# Side-chain replacements in a minibinder against an A-factor biosynthesis hotdog domain protein

The target is an A-factor biosynthesis hotdog domain-containing protein from Streptomyces.

Target sequence: MQKTVERPLSPQLCHRVRGEDTFPVEWRPLDGRERFGVRAAWPSDHPFFAPLGRGEERCHDPLLVVETLRQSTMALLHAAHGMPLTRHILLSEISLSCDPAGLAVAGEDADIEVRFTELLSRGGELTRMRVEWTVRRAARVVATGGADARFAGPGAYRRLRGGHVEPGVVRPGPDAPRVPAARTGRVRAEDVLLAPGDREDTWELVVDTGHPTLFQRPNDHIPGMLFLEAARQAAAAAVWPRPFVPAELRIAFDRYAEFHGGPCLLRAEPGSTAGSVRVTGHQDGEPLFSCALRSG

Starting minibinder: MSNFKVDKQDFYNYLKNLKDKGLSFDAEKFVDHFGVSSMSKEDKLDFLDYFFFLLDKPDFLDLVEVTDEDINRLKKVIFR

In silico complex, binder last:
């Protein structure tokens, strides 16, 4: 068996500014150019990705796991496949299935297998990928998932966006209403992404481009991970006062939300399977995303 | 799985022909010419991404202009 050298990961390769928001630590190739190992360390005291649940059943936030997998995948595209940092990643879908008991806060580092099941190139540049993830702690599988994405250089991205590529700046007013944090599964009021909507189980998205975790970079649109968090908060609010730990999730992104557009509106409804919640988002009548979640 | 093979030369020849004839870009004719309507959603996206990538290449800059309005129309026609 050929021994490989672990290679460190930097915040830059993970598209993060701060080290405390960067969870992959190092990577190694496995077989070929499509399989990689990534070791990740999860903090127990991250201000946004705080543990969920109570007592001995406290677990790392499954969305911390999704963020770790996203960062790992981006870092590998740059480090192993030479994708320039200027390429835009247009995420189409993310899924995760996890065992909350396997995400115990006091557990070992995560060992992530990243397997690119599809890597397409045109004109010598990556254009599309599919990836599958297997997350182990102490050799036990604790999560699996996958994602689909496309890639575009700056010029192609500008065309896809219709020229709307300037960063937006939005700050909620000091008196802007928000759903109580306790109903969303977050602790701090500034982490709540929901304002009450016109009806039960509807909300308006609260966007703060100054949020240090959700908006680490200037952005011309609302990030997909913000939509996932908003969907999780909506699901938690819809089932409150029952606890909600998103053990299974799948989110598909249909359209970017624009800072110059109308409000983004969320709705939660029962999902297609027992115990699941479906959250959808719309802006100006157009679908933004659809997310199915189930608590574990 | 659709493998609709359209390469750089196919796009170049199309745009060159329009330029040589003094014609403007037309989204519906472009979609018809390349059979885009019959592609899967994934292939439509890959097709568009590649076309937009090529429009910035030096050898494409002297061909028929594809304006922002043309691009907006093209996206609407493909995903109608």
């Amino acid at each position: 068996m050929q021994k490989t050298v672990e290679r460190p990961l930097s915040p830059q390769l993970c598209h993060r500014v701060r080290g405390e928001d960067t969870f992959p630590v190092e990577w190694r190739p496995l077989d070929g150019r499509e399989r990689f190992g990534v070791r990740a360390a999860w903090p127990s005291d991250h201000p946004f990705f705080a543990p969920l649940g109570r007592g001995e059943e406290r677990c790392h936030d499954p969305l911390l796991v999704v963020e770790t997998l996203r960062q790992s995948t981006m870092a590998l595209l740059h480090a192993a496949h030479g994708m320039p940092l200027t390429r835009h990643i247009l995420l189409s879908e993310i899924s995760l299935s996890c065992d909350p008991a396997g995400l115990a806060v006091a557990g070992e580092d995560a060992d992530i297998e990243v397997r690119f099941t599809e890597l397409l190139s045109r004109g010598g540049e990556l254009t599309r990928m599919r990836v599958e993830w297997t997350v182990r702690r102490a050799a036990r599988v604790v999560a699996t998932g996958g994602a689909d994405a496309r890639f575009a250089g700056p010029g192609a991205y500008r065309r896809l966006r219709g020229g709307h590529v300037e960063p937006g700046v939005v700050r909620p007013g000091p008196d802007a209403p928000r759903v109580p944090a306790a109903r969303t599964g977050r602790v701090r009021a500034e982490d709540v992404l929901l304002a009450p909507g016109d009806r039960e189980d509807t909300w308006e998205l609260v966007v703060d481009t100054g949020h240090p975790t959700l908006f680490q970079r200037p952005n011309d649109h609302i990030p997909g991970m913000l939509f996932l968090e908003a969907a999780r908060q909506a699901a938690a609010a819809a089932v409150w006062p029952r606890p909600f730990v998103p053990a299974e999730l799948r989110i598909a992104f249909d359209r970017y939300a624009e800072f110059h557009g109308g409000p983004c509106l969320l709705r939660a409804e029962p999902g297609s399977t027992a115990g699941s919640v479906r959250v959808t988002g719309h802006q100006d009548g157009e679908p933004l995303f659809s997310c199915a979640l189930r608590s574990g | 799985m659709s493998n609709f093979k359209v390469d750089k030369q196919d796009f170049y020849n199309y745009l060159k022909n329009l330029k040589d004839k003094g014609l403007s870009f037309d989204a519906e004719k472009f979609v018809d010419h390349f059979g885009v309507s019959s592609m899967s959603k994934e292939d439509k996206l890959d097709f568009l991404d590649y076309f937009f990538f090529l429009l910035d290449k030096p050898d494409f800059l002297d061909l028929v202009e594809v304006t922002d309005e043309d691009i907006n129309r093209l996206k609407k026609v493909i995903f109608r």

Every structure and every verdict on binding here comes from computation, not from experiment.

## L45M and F52Y

Relative to the reference (the best design so far, here the starting one), L45M with F52Y weakens the predicted association. In the reference, binder Leu45 lies against target Arg150, while Phe52 rests on the target's Ala156, Arg159 and Leu160 and hydrogen-bonds to Arg159 through backbone. The variant cannot be placed reliably. A hydroxyl may suit that largely nonpolar patch poorly, but the more flexible methionine could also be responsible.

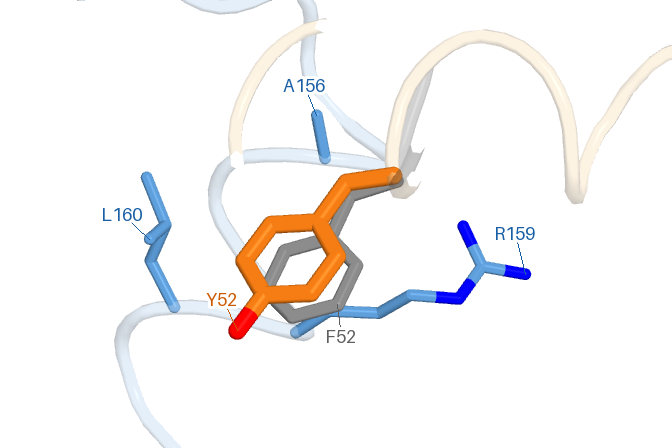
F52Y beside target Ala156, Arg159 and Leu160, with the old side chain gray, the new one orange and the target's residues blue. The close-ups each come from a single predicted structure, whose polar contacts are dashed; some don't hold up in repeat predictions, and the text doesn't count them.

## D43E and K75N

The outcome of D43E with K75N is a predicted loss of binding. Binder Asp43 only grazes target Arg128, whereas Lys75 hydrogen-bonds to the backbone of target Arg159 and Leu160. No trustworthy arrangement emerges for the variant. Asparagine may be too short to reach that backbone, though the two replacements cannot be separated.

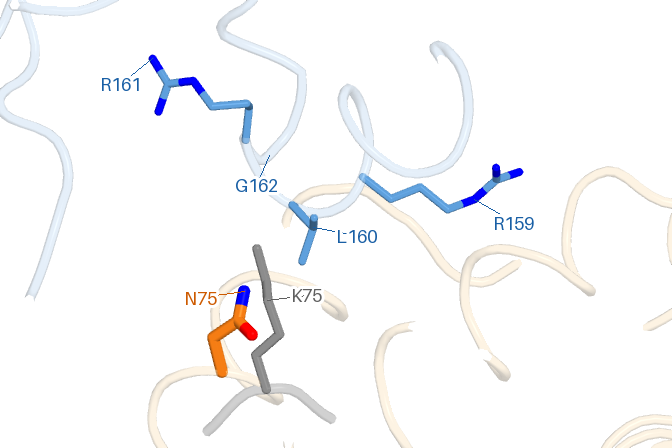
K75N with target Arg159, Leu160, Arg161 and Gly162.

## Y50L

The binder bearing Y50L is expected to stick to the target worse than the reference. Its original Tyr50 leans on target Arg122, and with leucine the complex becomes uncertain. An aromatic ring offers an arginine a broad, flat face, which a branched aliphatic side chain probably cannot match.

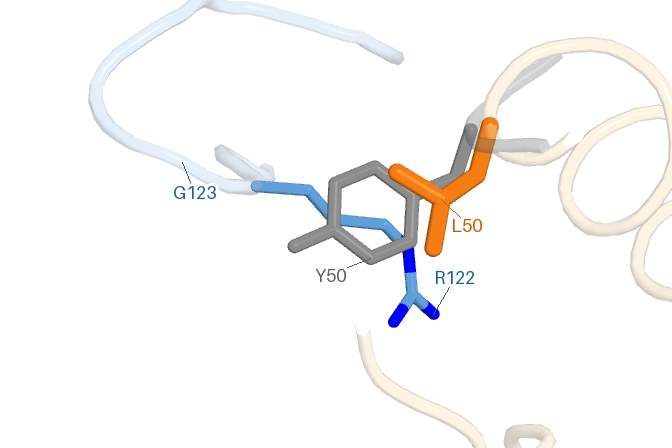
Y50L with target Arg122 and Gly123.

## D49W

The effect of D49W on computed binding is roughly neutral. Binder Asp49 gives up its salt bridge to target Arg150. The tryptophan spreads over the target's Leu90, Arg150, Phe151, Ala152 and Leu160 and hydrogen-bonds to the Phe151 backbone, while binder Asp46 takes over the pairing with Arg150. The site evidently accepts a hydrophobic side chain, but the added contacts bring no clear gain, and the reference stands.

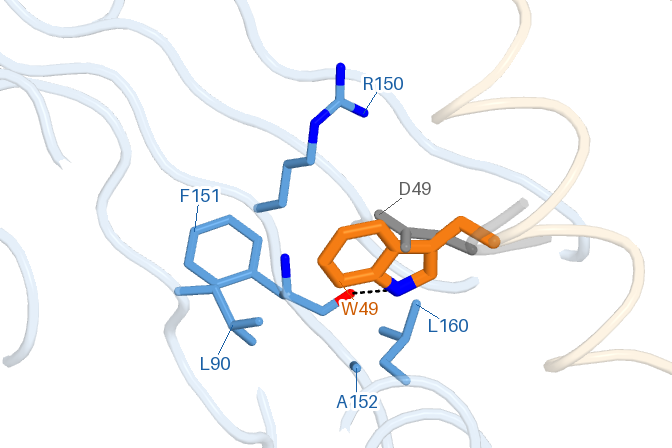
D49W among target Leu90, Arg150, Phe151, Ala152 and Leu160.

## Y50W and F52I

Grafting Y50W and F52I onto the reference loosens its predicted grip. The replacements alter both the ring against target Arg122 and the one against Ala156, Arg159 and Leu160, leaving no dependable model of the complex. Tryptophan may be too bulky, or β-branched isoleucine may fit awkwardly in the binder's third helix.

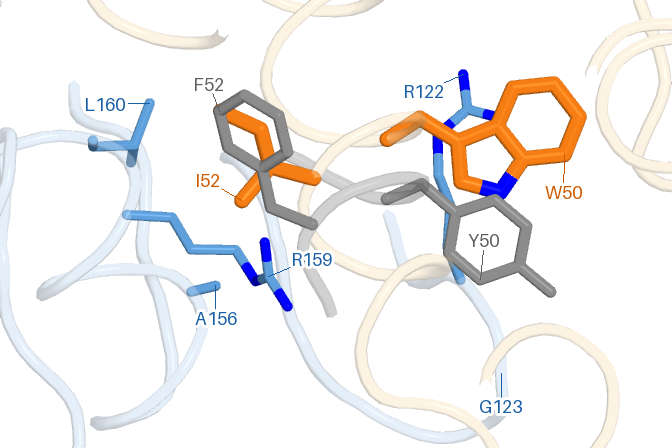
Y50W and F52I with target Arg122, Gly123, Ala156, Arg159 and Leu160.

## K75L

All told, the K75L variant is predicted to bind more weakly. Leucine has no side-chain donor to replace the hydrogen bonds from binder Lys75 to the backbone of target Arg159 and Leu160, and the binder's position becomes doubtful. Since this replacement comes alone, it suggests that the lysine helps hold this binding mode together.

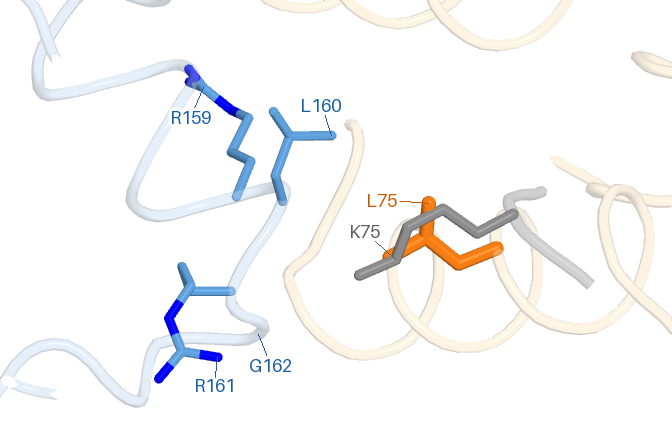
K75L with target Arg159, Leu160, Arg161 and Gly162.

## D46E and F52E

Compared with the reference, D46E plus F52E weakens the modelled association. Binder Asp46 originally forms a salt bridge with target Arg122, and glutamate keeps the charge but changes the reach. F52E puts a carboxylate where a ring covered target Ala156 and Leu160, plausibly the costlier change. With no credible placement for the variant, that remains a guess.

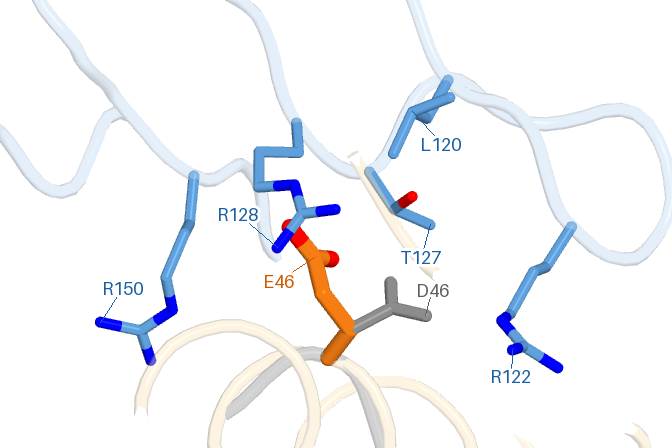
D46E, with the variant laid onto the earlier design's pose, near target Leu120, Arg122, Thr127, Arg128 and Arg150.

## L55W and K75Y

The outcome of L55W with K75Y is no real change in predicted binding, so the reference stays. The binder does, however, sit differently. Its Leu55 lay against target Arg159, but Trp55 only brushes Arg150. Tyr75 rests on target Arg122, in place of the lysine's bonds to the Arg159 and Leu160 backbone. This looks like an alternative way of docking, and says little about whether either aromatic suits the original site.

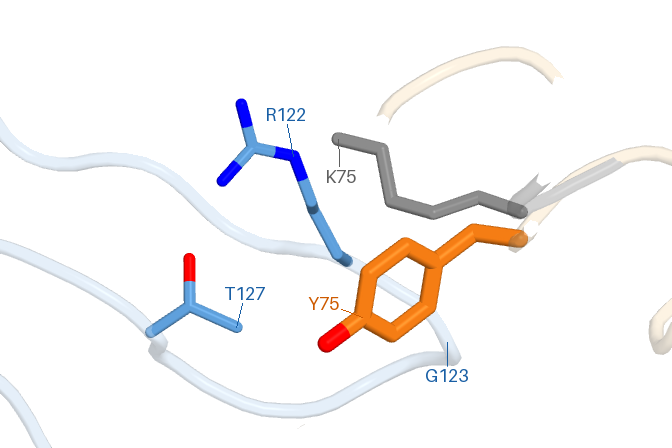
K75Y, with the old binder laid onto the new pose, near target Arg122, Gly123 and Thr127.

## D56E

In the prediction, the binder bearing D56E holds the target less well than the reference. Its Asp56 forms a salt bridge with target Arg159, and with glutamate no convincing complex is found. The charge is unchanged, so the extra methylene presumably spoils the geometry or adds costly flexibility.

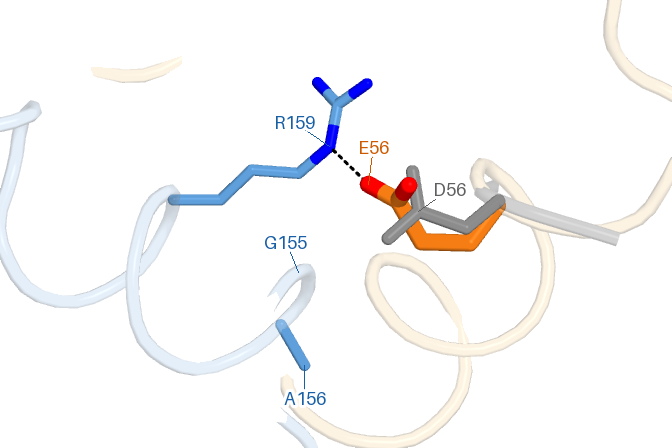
D56E with target Gly155, Ala156 and Arg159.

## F53E

The effect of F53E on predicted binding is strongly favorable, and this design becomes the reference. Binder Phe53 lay against target Glu125, an indifferent partner for a phenyl ring. Glu53 instead hydrogen-bonds to the backbone of target Gly153 and Ala156 and sits against Ala156. That is where a target helix begins, and free backbone NH groups at a helix start are natural partners for a carboxylate, which likely explains the gain.

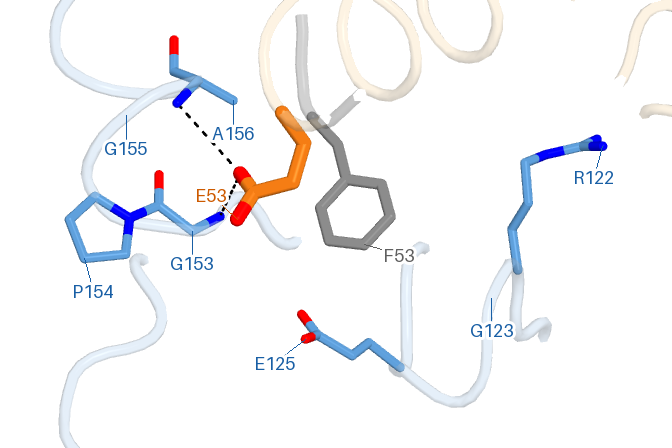
F53E with target Arg122, Gly123, Glu125 and the stretch from Gly153 to Ala156.

## S2D

Adding S2D to the new reference leaves its computed grip essentially unchanged. Binder Ser2, in the N-terminal loop, makes only glancing contact with target Arg122, and Asp2 finds no lasting partner. An acid near an arginine-rich surface seemingly gains little unless it is held in place. The serine stays.

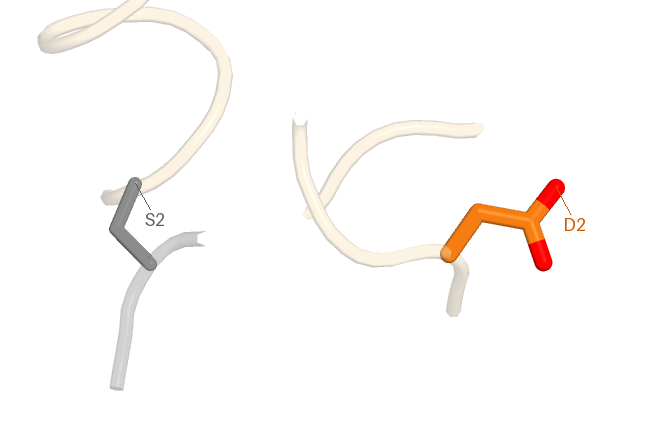
S2D, with the old binder laid onto the new pose and no target residue close enough to be drawn.

## F52L and N72E

Overall, the variant with F52L and N72E is predicted to bind more strongly, and both replacements are carried forward. Binder Leu52 keeps the phenylalanine's contacts with target Ala156, Arg159 and Leu160, including the backbone hydrogen bond, and binder Leu48 now reaches Leu160 too. Asn72 had no stable partner, while Glu72 just skims target Arg159 and Gly162. Snugger packing or added negative charge near the arginines could each help, and neither replacement is tested alone.

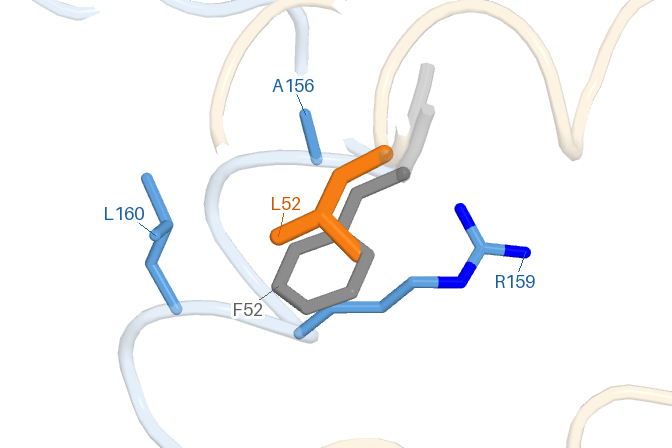
F52L against target Ala156, Arg159 and Leu160.

## L45F

Relative to the reference, L45F weakens the expected association. Binder Phe45 lies on target Arg150 just as leucine does, but two hydrogen bonds vanish elsewhere: binder Ser2 to target Arg122, and binder Lys75 to the target's Arg159 backbone. The larger ring may nudge the whole binder out of register, so leucine is kept.

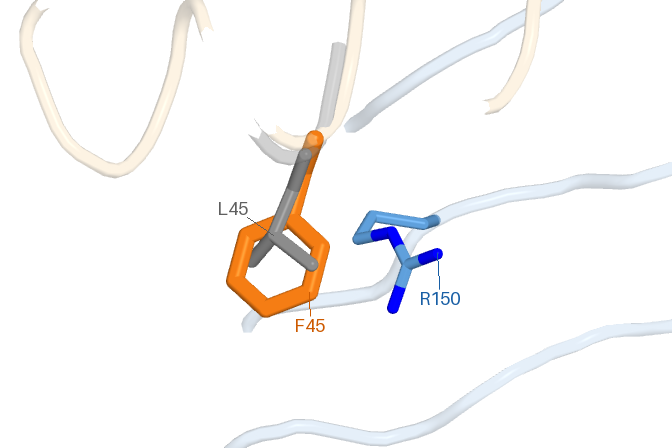
L45F against target Arg150.

## D49L

The outcome of D49L is a predicted gain in binding, and it becomes the reference. Binder Leu49 trades the aspartate's salt bridge for packing against target Arg150 and Leu160. Binder Asp46 again picks up Arg150, while Leu48 loses touch with Leu160. The pairing is thus preserved and nonpolar surface is covered. Tryptophan did much the same without benefit, so a compact side chain may fit better, although it was tried on an earlier reference.

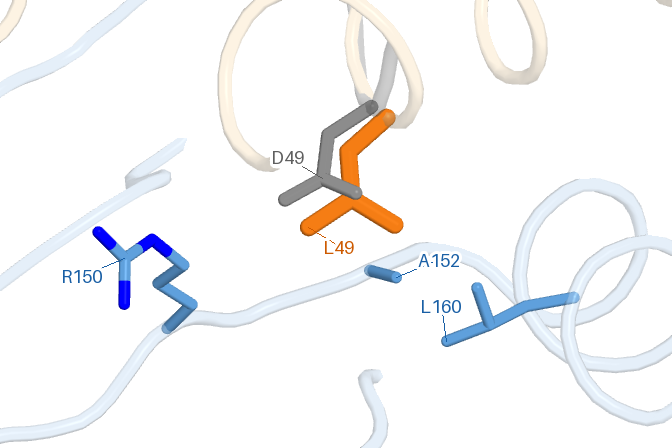
D49L with target Arg150, Ala152 and Leu160.

## The resulting design and the target's preferences

The best design carries D49L, F52L, F53E and N72E. Its interface is modelled with confidence, and its predicted binding is far better than that of the starting design.

Final sequence: MSNFKVDKQDFYNYLKNLKDKGLSFDAEKFVDHFGVSSMSKEDKLDFLLYFLELLDKPDFLDLVEVTDEDIERLKKVIFR

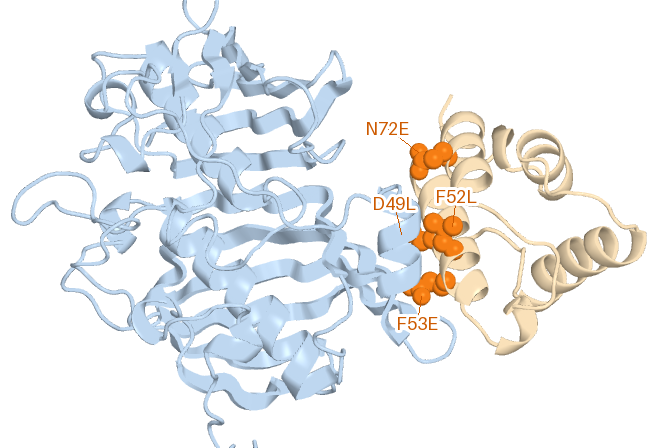
The whole final complex, with the target pale blue, the binder pale orange and the side chains that differ from the start as orange spheres.

The predictions favor a binder helix with a compact hydrophobic center surrounded by well-placed acids. Binder Leu45, Leu49 and Leu52 together cover target Arg150, Ala156, Arg159 and Leu160. Leu55 and Ile71 also rest on Arg159, and the binder's aromatic Phe4 and Tyr50 lie against target Arg122.

Among the binder's acids, Glu53 brings the largest predicted gain, and in the final model it pairs with target Arg87 as well as bonding to the Gly153 backbone. Glu42 engages target Arg128 and Arg130, Asp46 engages Arg128 and Arg150, Asp56 takes Arg159, and Asp68 takes Arg158. Binder Lys75 supplies a long donor to the target's Leu160 backbone.

Single replacements argue against phenylalanine at binder position 45 or 53, leucine at 50 or 75, and lengthening the acid at 56. Tyrosine, isoleucine and glutamate at 52 fare poorly too, but only in paired changes. Neither a bulky ring at 49 nor an unanchored acid at the N-terminus is predicted to help.